Target, a nucleotidyltransferase domain-containing protein from Comamonas: MPSDLLESLRAVLRGFPSVRLAVLFDSTAQGRARADSDLDLAVDAGRALTAAQRLQLVRALAQKTGRAVDLVDLTDVGVPLLGQIARHGKRVVGSSADFGRLIHRSLIEEADFMPLRQRMLDERRRAWIGR

Starting nanobody, numbered sequentially: EVQLVESGGGLVQPGGSLRLSCVGSGRSFSDAVVGWYRQAPGQEPEFLARIFLEVIAIYADSVKGRFTISRDLAKSTVYLQMDYLKPEDTAVYYCNADPDNPEDDAWGQGTQVTVSS

Here is the predicted structure of the unmutated complex.
């Protein structure tokens, strides 16, 4: 990750002090994307961002970086995107302990998610077949 | 300032095992999320695993079940146990500590792992 990008993101985020954790990630890159991609940034501001807060942050990031921005709110992110952020993300703002707690949350939610997802798929299949 | 030294690389046959060590120094190493990465020539670095404290560990899908990250806070050391090694695991392996001060973000110099018959 280029150091100029990280400094630019930090500069913008100093204007948004409610953001207590920010993690840069690449949602297209499980398989090593090489092209110019959107700027993917996950943030935790303690509460879900309002539409106005989201717009203000997206505009500030896009203006500073010159890149299209995909902003993810960590208060309502789901598996598997949370897992990608925990594995491949680079912390931009926030403490290492806050990032460590995000990793921990990812492990808990992945462990809870897989059995529930399988049961939901089985229930849908049975309902379809039994008609 | 955080400084990192990797060791434990070497030549190993397919199916073999190695344990890498990353010894850290500096005030904030114990609070850092520490990760292992690898890079083969001409490739982008690949995330393998990261650990917070001694027990909160997460892995890339490509190495899950074969690699184990662990940490001894008293020795300021993070380990990567690599089992069932394959030729595709051949790379330079790096550790990284991500401390609270972003200017202390540190990488080691790397240790070569070669898996060949």
């Amino acid at each position: 990750m280029p150091s100029d990008l990280l400094e630019s993101l930090r500069a913008v985020l100093r204007g948004f002090p409610s953001v207590r954790l920010a993690v840069l990630f690449d949602s297209t890159a499980q398989g090593r994307a090489r092209a110019d991609s959107d700027l993917d940034l996950a943030v935790d501001a303690g509460r879900a961002l309002t539409a106005a807060q989201r717009l203000q942050l997206v505009r500030a990031l896009a203006q500073k970086t010159g890149r299209a921005v995909d902003l993810v709110d960590l208060t309502d992110v789901g598996v598997p995107l949370l897992g990608q952020i925990a594995r491949h993300g680079k912390r931009v703002v926030g403490s290492s302990a806050d990032f460590g707690r995000l990793i921990h949350r990812s492990l808990i939610e992945e462990a809870d998610f897989m059995p529930l997802r399988q049961r939901m798929l089985d229930e849908r299949r049975r309902a379809w077949i039994g008609r | 300032e955080v400084q990192l030294v990797e060791s434990g690389g070497g030549l190993v046959q397919p199916g073999g095992s190695l344990r890498l060590s990353c010894v850290g120094s500096g005030r904030s190493f114990s609070d850092a999320v520490v990760g292992w990465y690898r890079q083969a020539p001409g490739q982008e670095p690949e995330f393998l695993a990261r650990i917070f404290l001694e027990v909160i560990a997460i892995y890339a899908d490509s190495v899950k079940g074969r690699f184990t990250i662990s940490r001894d806070l008293a020795k300021s050391t993070v380990y990567l146990q690599m089992d069932y090694l394959k030729p595709e695991d051949t790379a330079v392996y790096y550790c990284n500590a991500d401390p609270d001060n972003p200017e202390d973000d540190a990488w080691g110099q790397g240790t070569q792992v070669t898996v060949s018959s």

All structures and binding effects described here were computed, and none was measured.

## Mutant 1

V55T + N101D changed CDR2 and CDR3 residues that made no stable contact with the target. The mutant was a better predicted binder than the starting design and became the parent. Neither new residue engaged the target, and binder D98 lost a backbone hydrogen bond to target R91, so the contacts did not explain the gain.

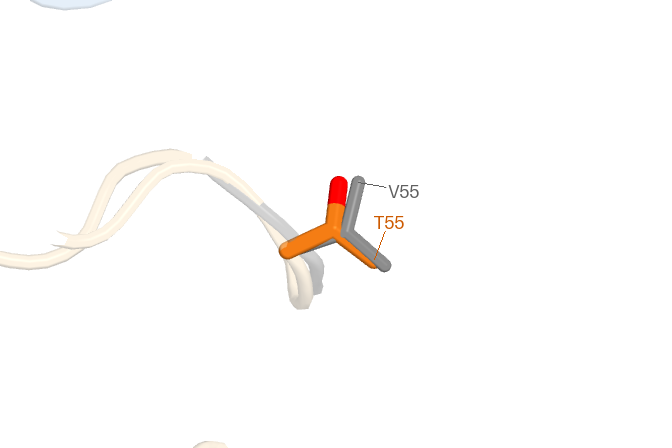
V55T, with no target residue near enough to draw; in the close-ups, old side chains are gray, new ones orange and target residues blue. The close-ups each come from a single predicted structure, whose polar contacts are dashed; only those that persist from model to model count as bonds in the text.

## Mutant 2

D98W + D105Y replaced two CDR3 aspartates. Both formed salt bridges with target K90, and D98 also paired with target R91 and hydrogen-bonded through its backbone to target S96. The mutant scored far below the parent and could not be placed reliably on the target. Bulky, uncharged rings probably suited this basic strand poorly.

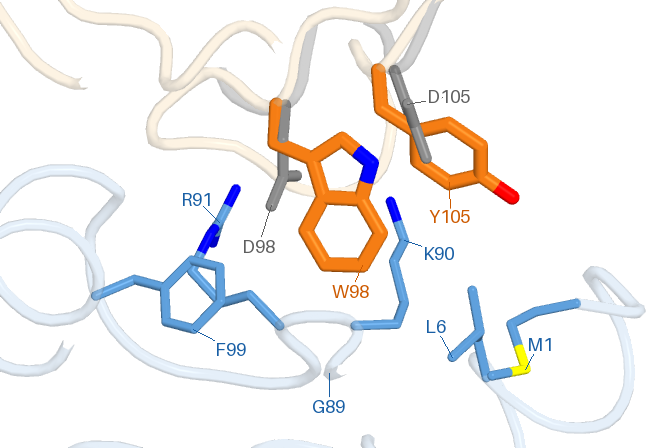
D98W + D105Y overlaid on the parent's pose, near target K90, R91 and F99.

## Mutant 3

D31H + A57I altered a CDR1 residue that grazed target S96 and a CDR2 residue that grazed target L107. The pair was predicted to impair binding. Both new side chains stayed peripheral, while binder V33 lost contact with target I103 and binder F52 gained contact with target S96. These shifts offered no clear cause.

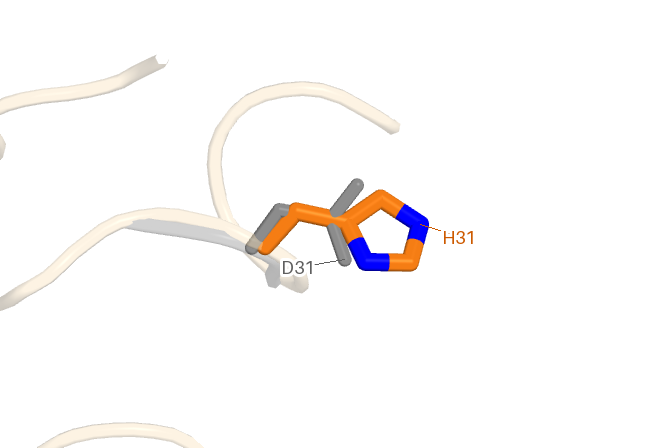
D31H, with no target residue within drawing range.

## Mutant 4

R50Q + F52L fell in CDR2. R50 hydrogen-bonded to the backbone of target A86, R87 and G89 and lay against target F99, while F52 covered target A97 and G100. This was a much poorer predicted binder, with no dependable binding orientation. Glutamine probably lacked arginine's reach toward the backbone carbonyls, and leucine the ring's flat surface, though their effects could not be separated.

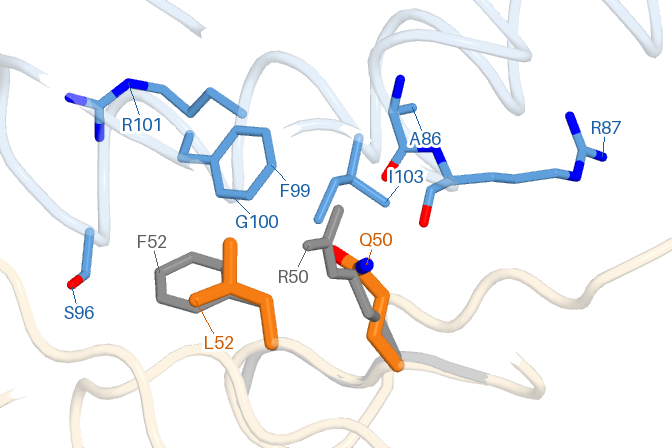
R50Q + F52L superimposed on the parent's pose, near target A86, R87, F99 and G100.

## Mutant 5

D31T + V33I changed CDR1, where D31 skirted target S96 and V33 rested on target F99 and I103. Binding was predicted to improve, and both substitutions were carried forward. T31 remained marginal, whereas I33 kept valine's contacts and added target S96. Its extra carbon may have filled the hydrophobic patch better, offsetting the loss of binder R50's hydrogen bond to target R87 and binder D98's salt bridge with target K90.

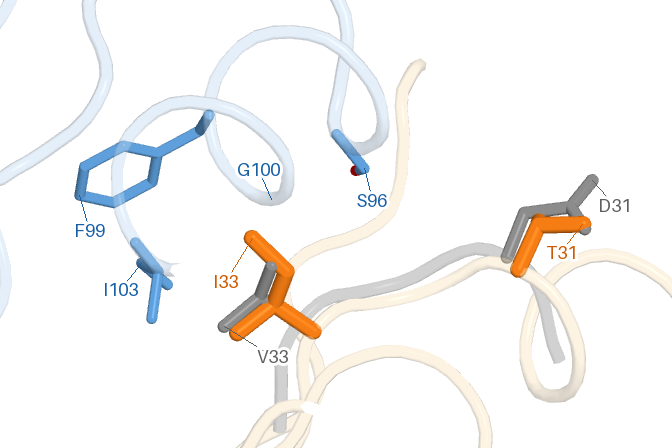
V33I + D31T beside target S96, F99, G100 and I103.

## Mutant 6

I33L + F52G replaced the isoleucine lying on target S96, F99 and I103 and the ring lying on target S96, A97 and G100. The combination was predicted to be strongly deleterious. L33 retained only target F99, G52 made no lasting contact, and binder I56 lost target I103. Reduced nonpolar coverage of the helix was the likely cause.

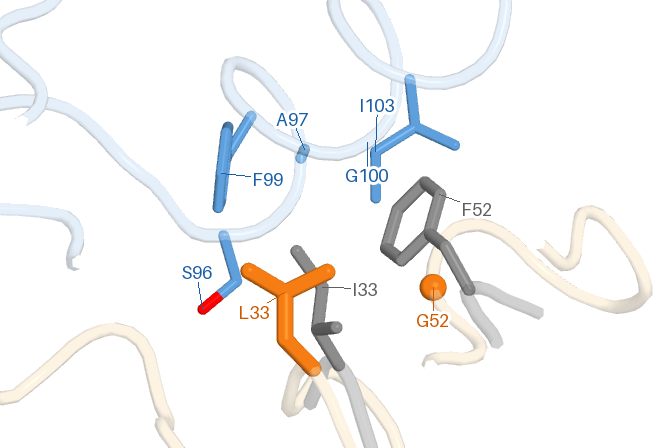
I33L + F52G with target S96, A97, F99, G100 and I103.

## Mutant 7

P102A + E103P moved a proline along CDR3. P102 had leaned on target R10, and E103 had no stable partner. The mutant scored above the parent and replaced it. A102 made no persistent contact, but the P103 backbone hydrogen-bonded to target R10. Binder D98 regained its salt bridge with target K90, and binder D100 gained one with target R91, although I33 packing and a D100 backbone hydrogen bond to target S96 were lost. The relocated proline may have shaped the loop to present its acids better.

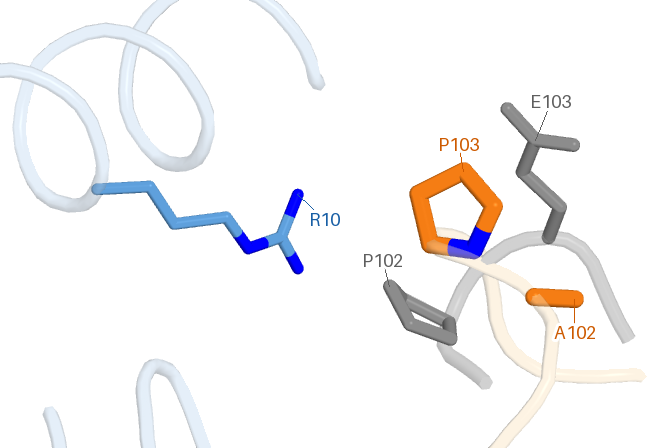
E103P + P102A next to target R10.

## Mutant 8

T31D + P103D restored the aspartate at the fringe of target S96 and replaced the proline whose backbone bonded to target R10. The pair was predicted to be neutral, and the parent was retained. D31 stayed peripheral, while D103 kept the backbone bond and added a salt bridge with target R10. That ion pair may have been too exposed to contribute much, or was offset by the loss of proline or threonine.

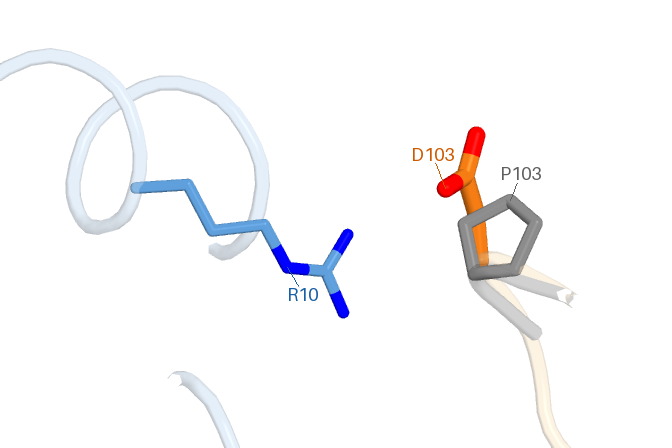
P103D next to target R10.

## Mutant 9

A32M + D98T changed a CDR1 residue that brushed target S96 and the aspartate bridging target K90 and R91. The result was a poorer predicted binder. M32 remained marginal, and T98 kept none of the aspartate's interactions, instead forming a backbone hydrogen bond to target R91. Loss of the negative charge was the more likely cause.

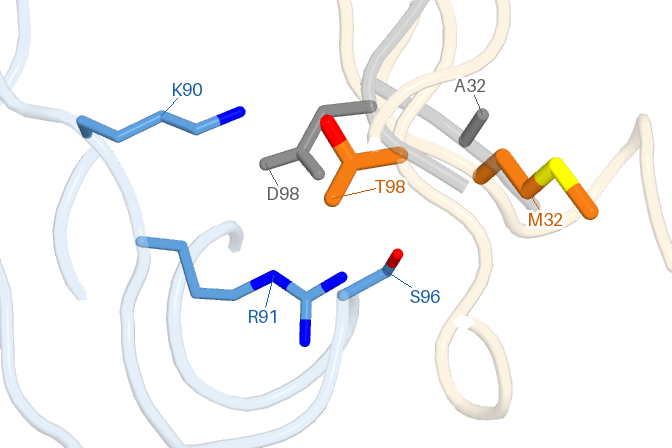
D98T + A32M near target K90, R91 and S96.

## Mutant 10

I56F + P99K replaced a CDR2 residue in contact with target I103 and H104 and a CDR3 proline whose backbone bonded to target R91. The mutant scored below the parent. F56 touched target H104 and L107 but not I103, and K99 preserved the backbone bond. Binder F52 and D98 lost contacts with target S96, while binder T31 gained one. Shifted packing, a looser loop or a positive charge near target R91 could each have contributed.

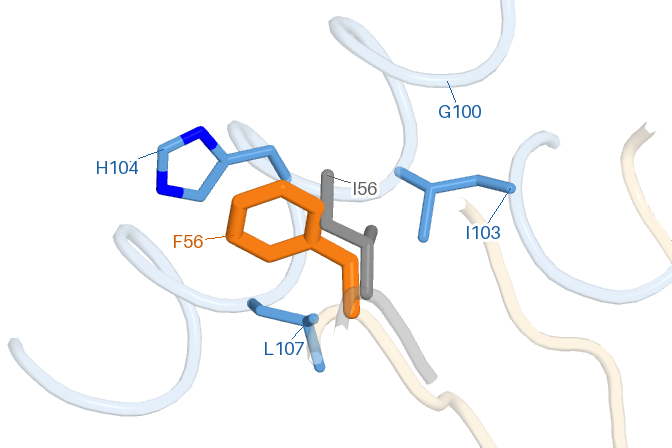
I56F with target G100, I103, H104 and L107.

## Mutant 11

D98Q + D100P replaced the CDR3 aspartates that paired with target R91. D98 also bridged to target K90, and D100 lay against target S95 and hydrogen-bonded to target S96. These substitutions were predicted to impair binding severely. Q98 only rested against target F99, and P100 scarcely reached target R91 and S96. New contacts from binder T31 and I33 to target S96 apparently could not replace the charged network.

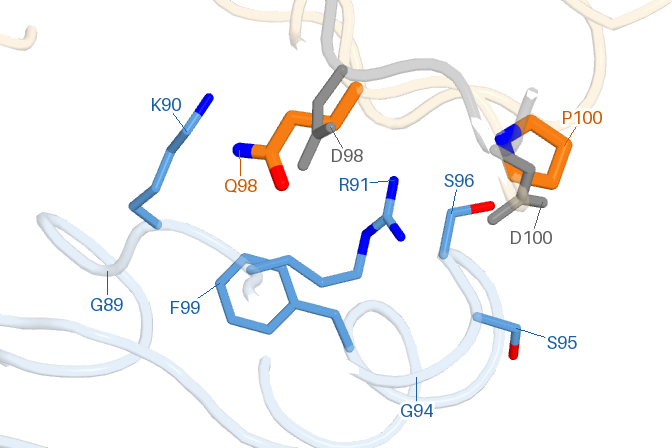
D98Q + D100P near target K90, R91, S95, S96 and F99.

## Mutant 12

R50L + D105E replaced the arginine that bonded to the backbone of target A86, R87 and G89 and lengthened an acid paired with target K90. The changes were predicted to be deleterious. E105 kept its salt bridge, although binder D98 lost its own with target K90. L50 touched only target I103. Because a leucine side chain cannot donate hydrogen bonds, R50L was the more plausible cause.

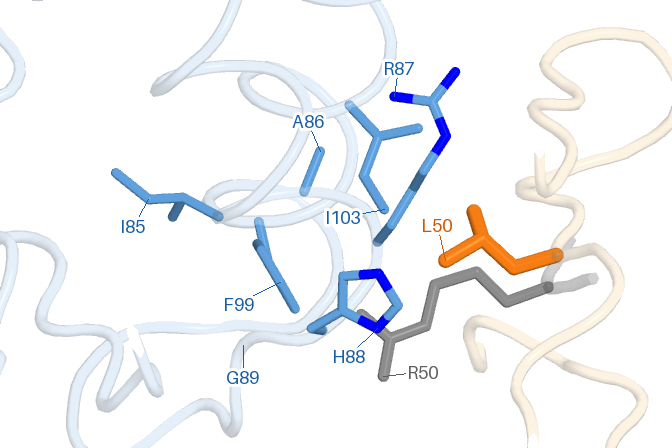
R50L near target A86, R87, G89, F99 and I103.

## Mutant 13

R50L + D98Q removed both the arginine bound to the target backbone and the aspartate bridging target K90 and R91. This mutant scored far below the parent. L50 contacted only target I103, Q98 only target F99, and binder D100 lost its salt bridge with target R91. The drop exceeded that of mutant 12, which shared R50L, suggesting that neutralizing position 98 cost more than lengthening the acid at 105.

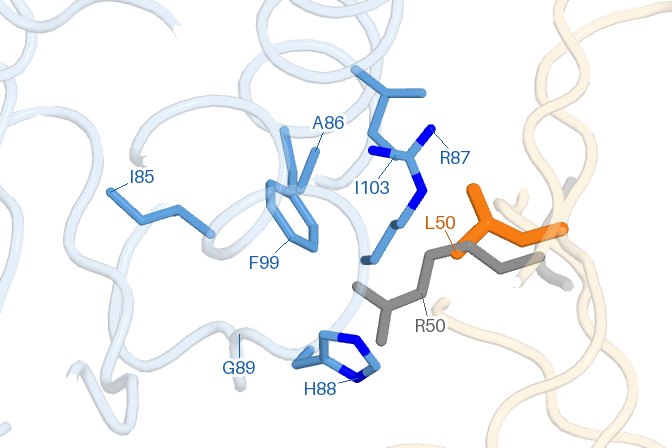
R50L, as modelled in this mutant, near target A86, R87, G89, F99 and I103.

## Mutant 14

I33F + D100L replaced the isoleucine on target F99 and I103 and the aspartate engaging target R91, S95 and S96. The mutant was a far poorer predicted binder, and its position on the target was uncertain. Phenylalanine may have been too large for the site, and leucine could not reproduce the aspartate's polar interactions.

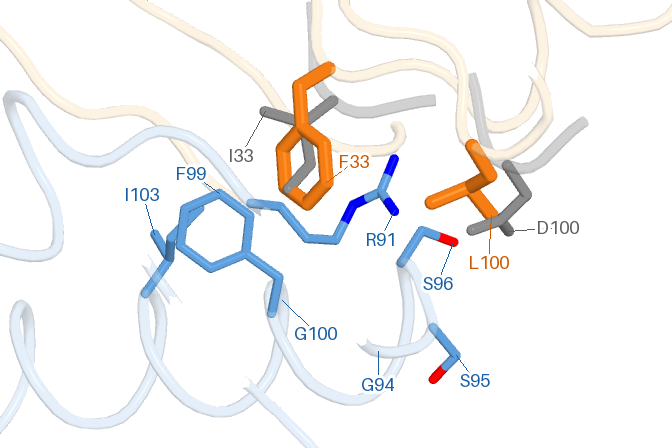
D100L + I33F with target R91, S95, S96, F99 and I103.

## Mutant 15

R50F + P99I changed the arginine bonded to the backbone of target A86, R87 and G89 and the proline bonded to target R91. Binding was predicted to be greatly impaired. I99 kept the backbone bond, but F50 only skimmed target A86 and R87. Binder I56 lost target I103, and binder D98 lost its salt bridge with target K90. As with leucine, a nonpolar residue at 50 probably left the target carbonyls without a partner.

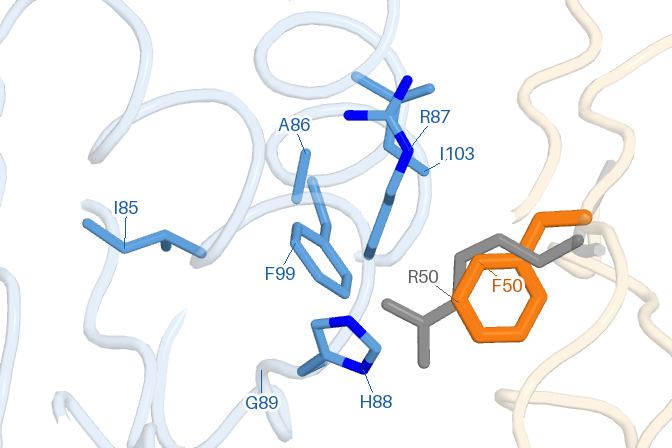
R50F near target A86, R87, G89, F99 and I103.

## Mutant 16

I33L + A57P changed the isoleucine contacting target F99 and I103 and the alanine at the edge of target L107. The mutant scored below the parent. L33 again reached only target F99, and P57 stayed peripheral. Binder I56 exchanged target I103 and H104 for L107. Leucine's branching may have fitted less well, or proline may have distorted CDR2.

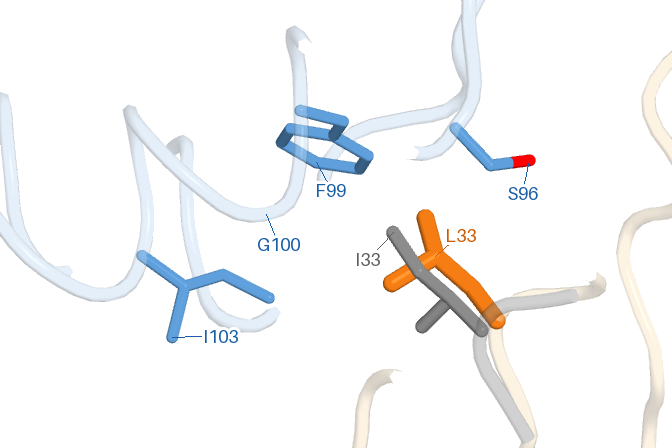
I33L beside target S96, F99, G100 and I103.

## Final design and target preferences

Mutant 7 was the best design overall, carrying D31T + V33I + V55T + N101D + P102A + E103P. It was a far better predicted binder than the starting nanobody, and its interface was modelled with confidence.

Final sequence: EVQLVESGGGLVQPGGSLRLSCVGSGRSFSTAIVGWYRQAPGQEPEFLARIFLETIAIYADSVKGRFTISRDLAKSTVYLQMDYLKPEDTAVYYCNADPDDAPDDAWGQGTQVTVSS

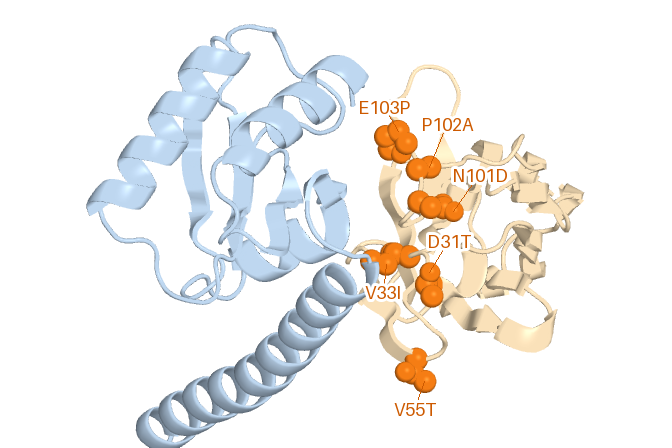
The final complex, with the target in pale blue, the binder in pale orange and side chains that differ from the start as orange spheres.

Because substitutions were made in pairs, the preferences of single positions remained inferences. The predictions favored arginine at binder position 50, whose long, positively charged side chain reached the backbone of target A86, R87 and G89. They also favored acids at binder positions 98, 100 and 105, facing target K90 and R91. The backbones of binder P99 and P103 bonded to target R91 and R10, respectively, and an added salt bridge to R10 came with no net gain.

Along the target helix from S96 to L107, the predictions favored close nonpolar packing, with a β-branched residue at binder position 33, preferably isoleucine, phenylalanine at 52 and isoleucine at 56. Binder F47, I58 and Y59, which were never varied, completed the interface around target R87.

The changes to avoid, by these predictions, were replacing binder R50, neutralizing the acids facing target K90 and R91, shrinking F52, and placing leucine or phenylalanine at 33. Larger side chains at the peripheral binder positions 31, 32 and 57 made no substantial new contact and appeared only in poorer predicted binders.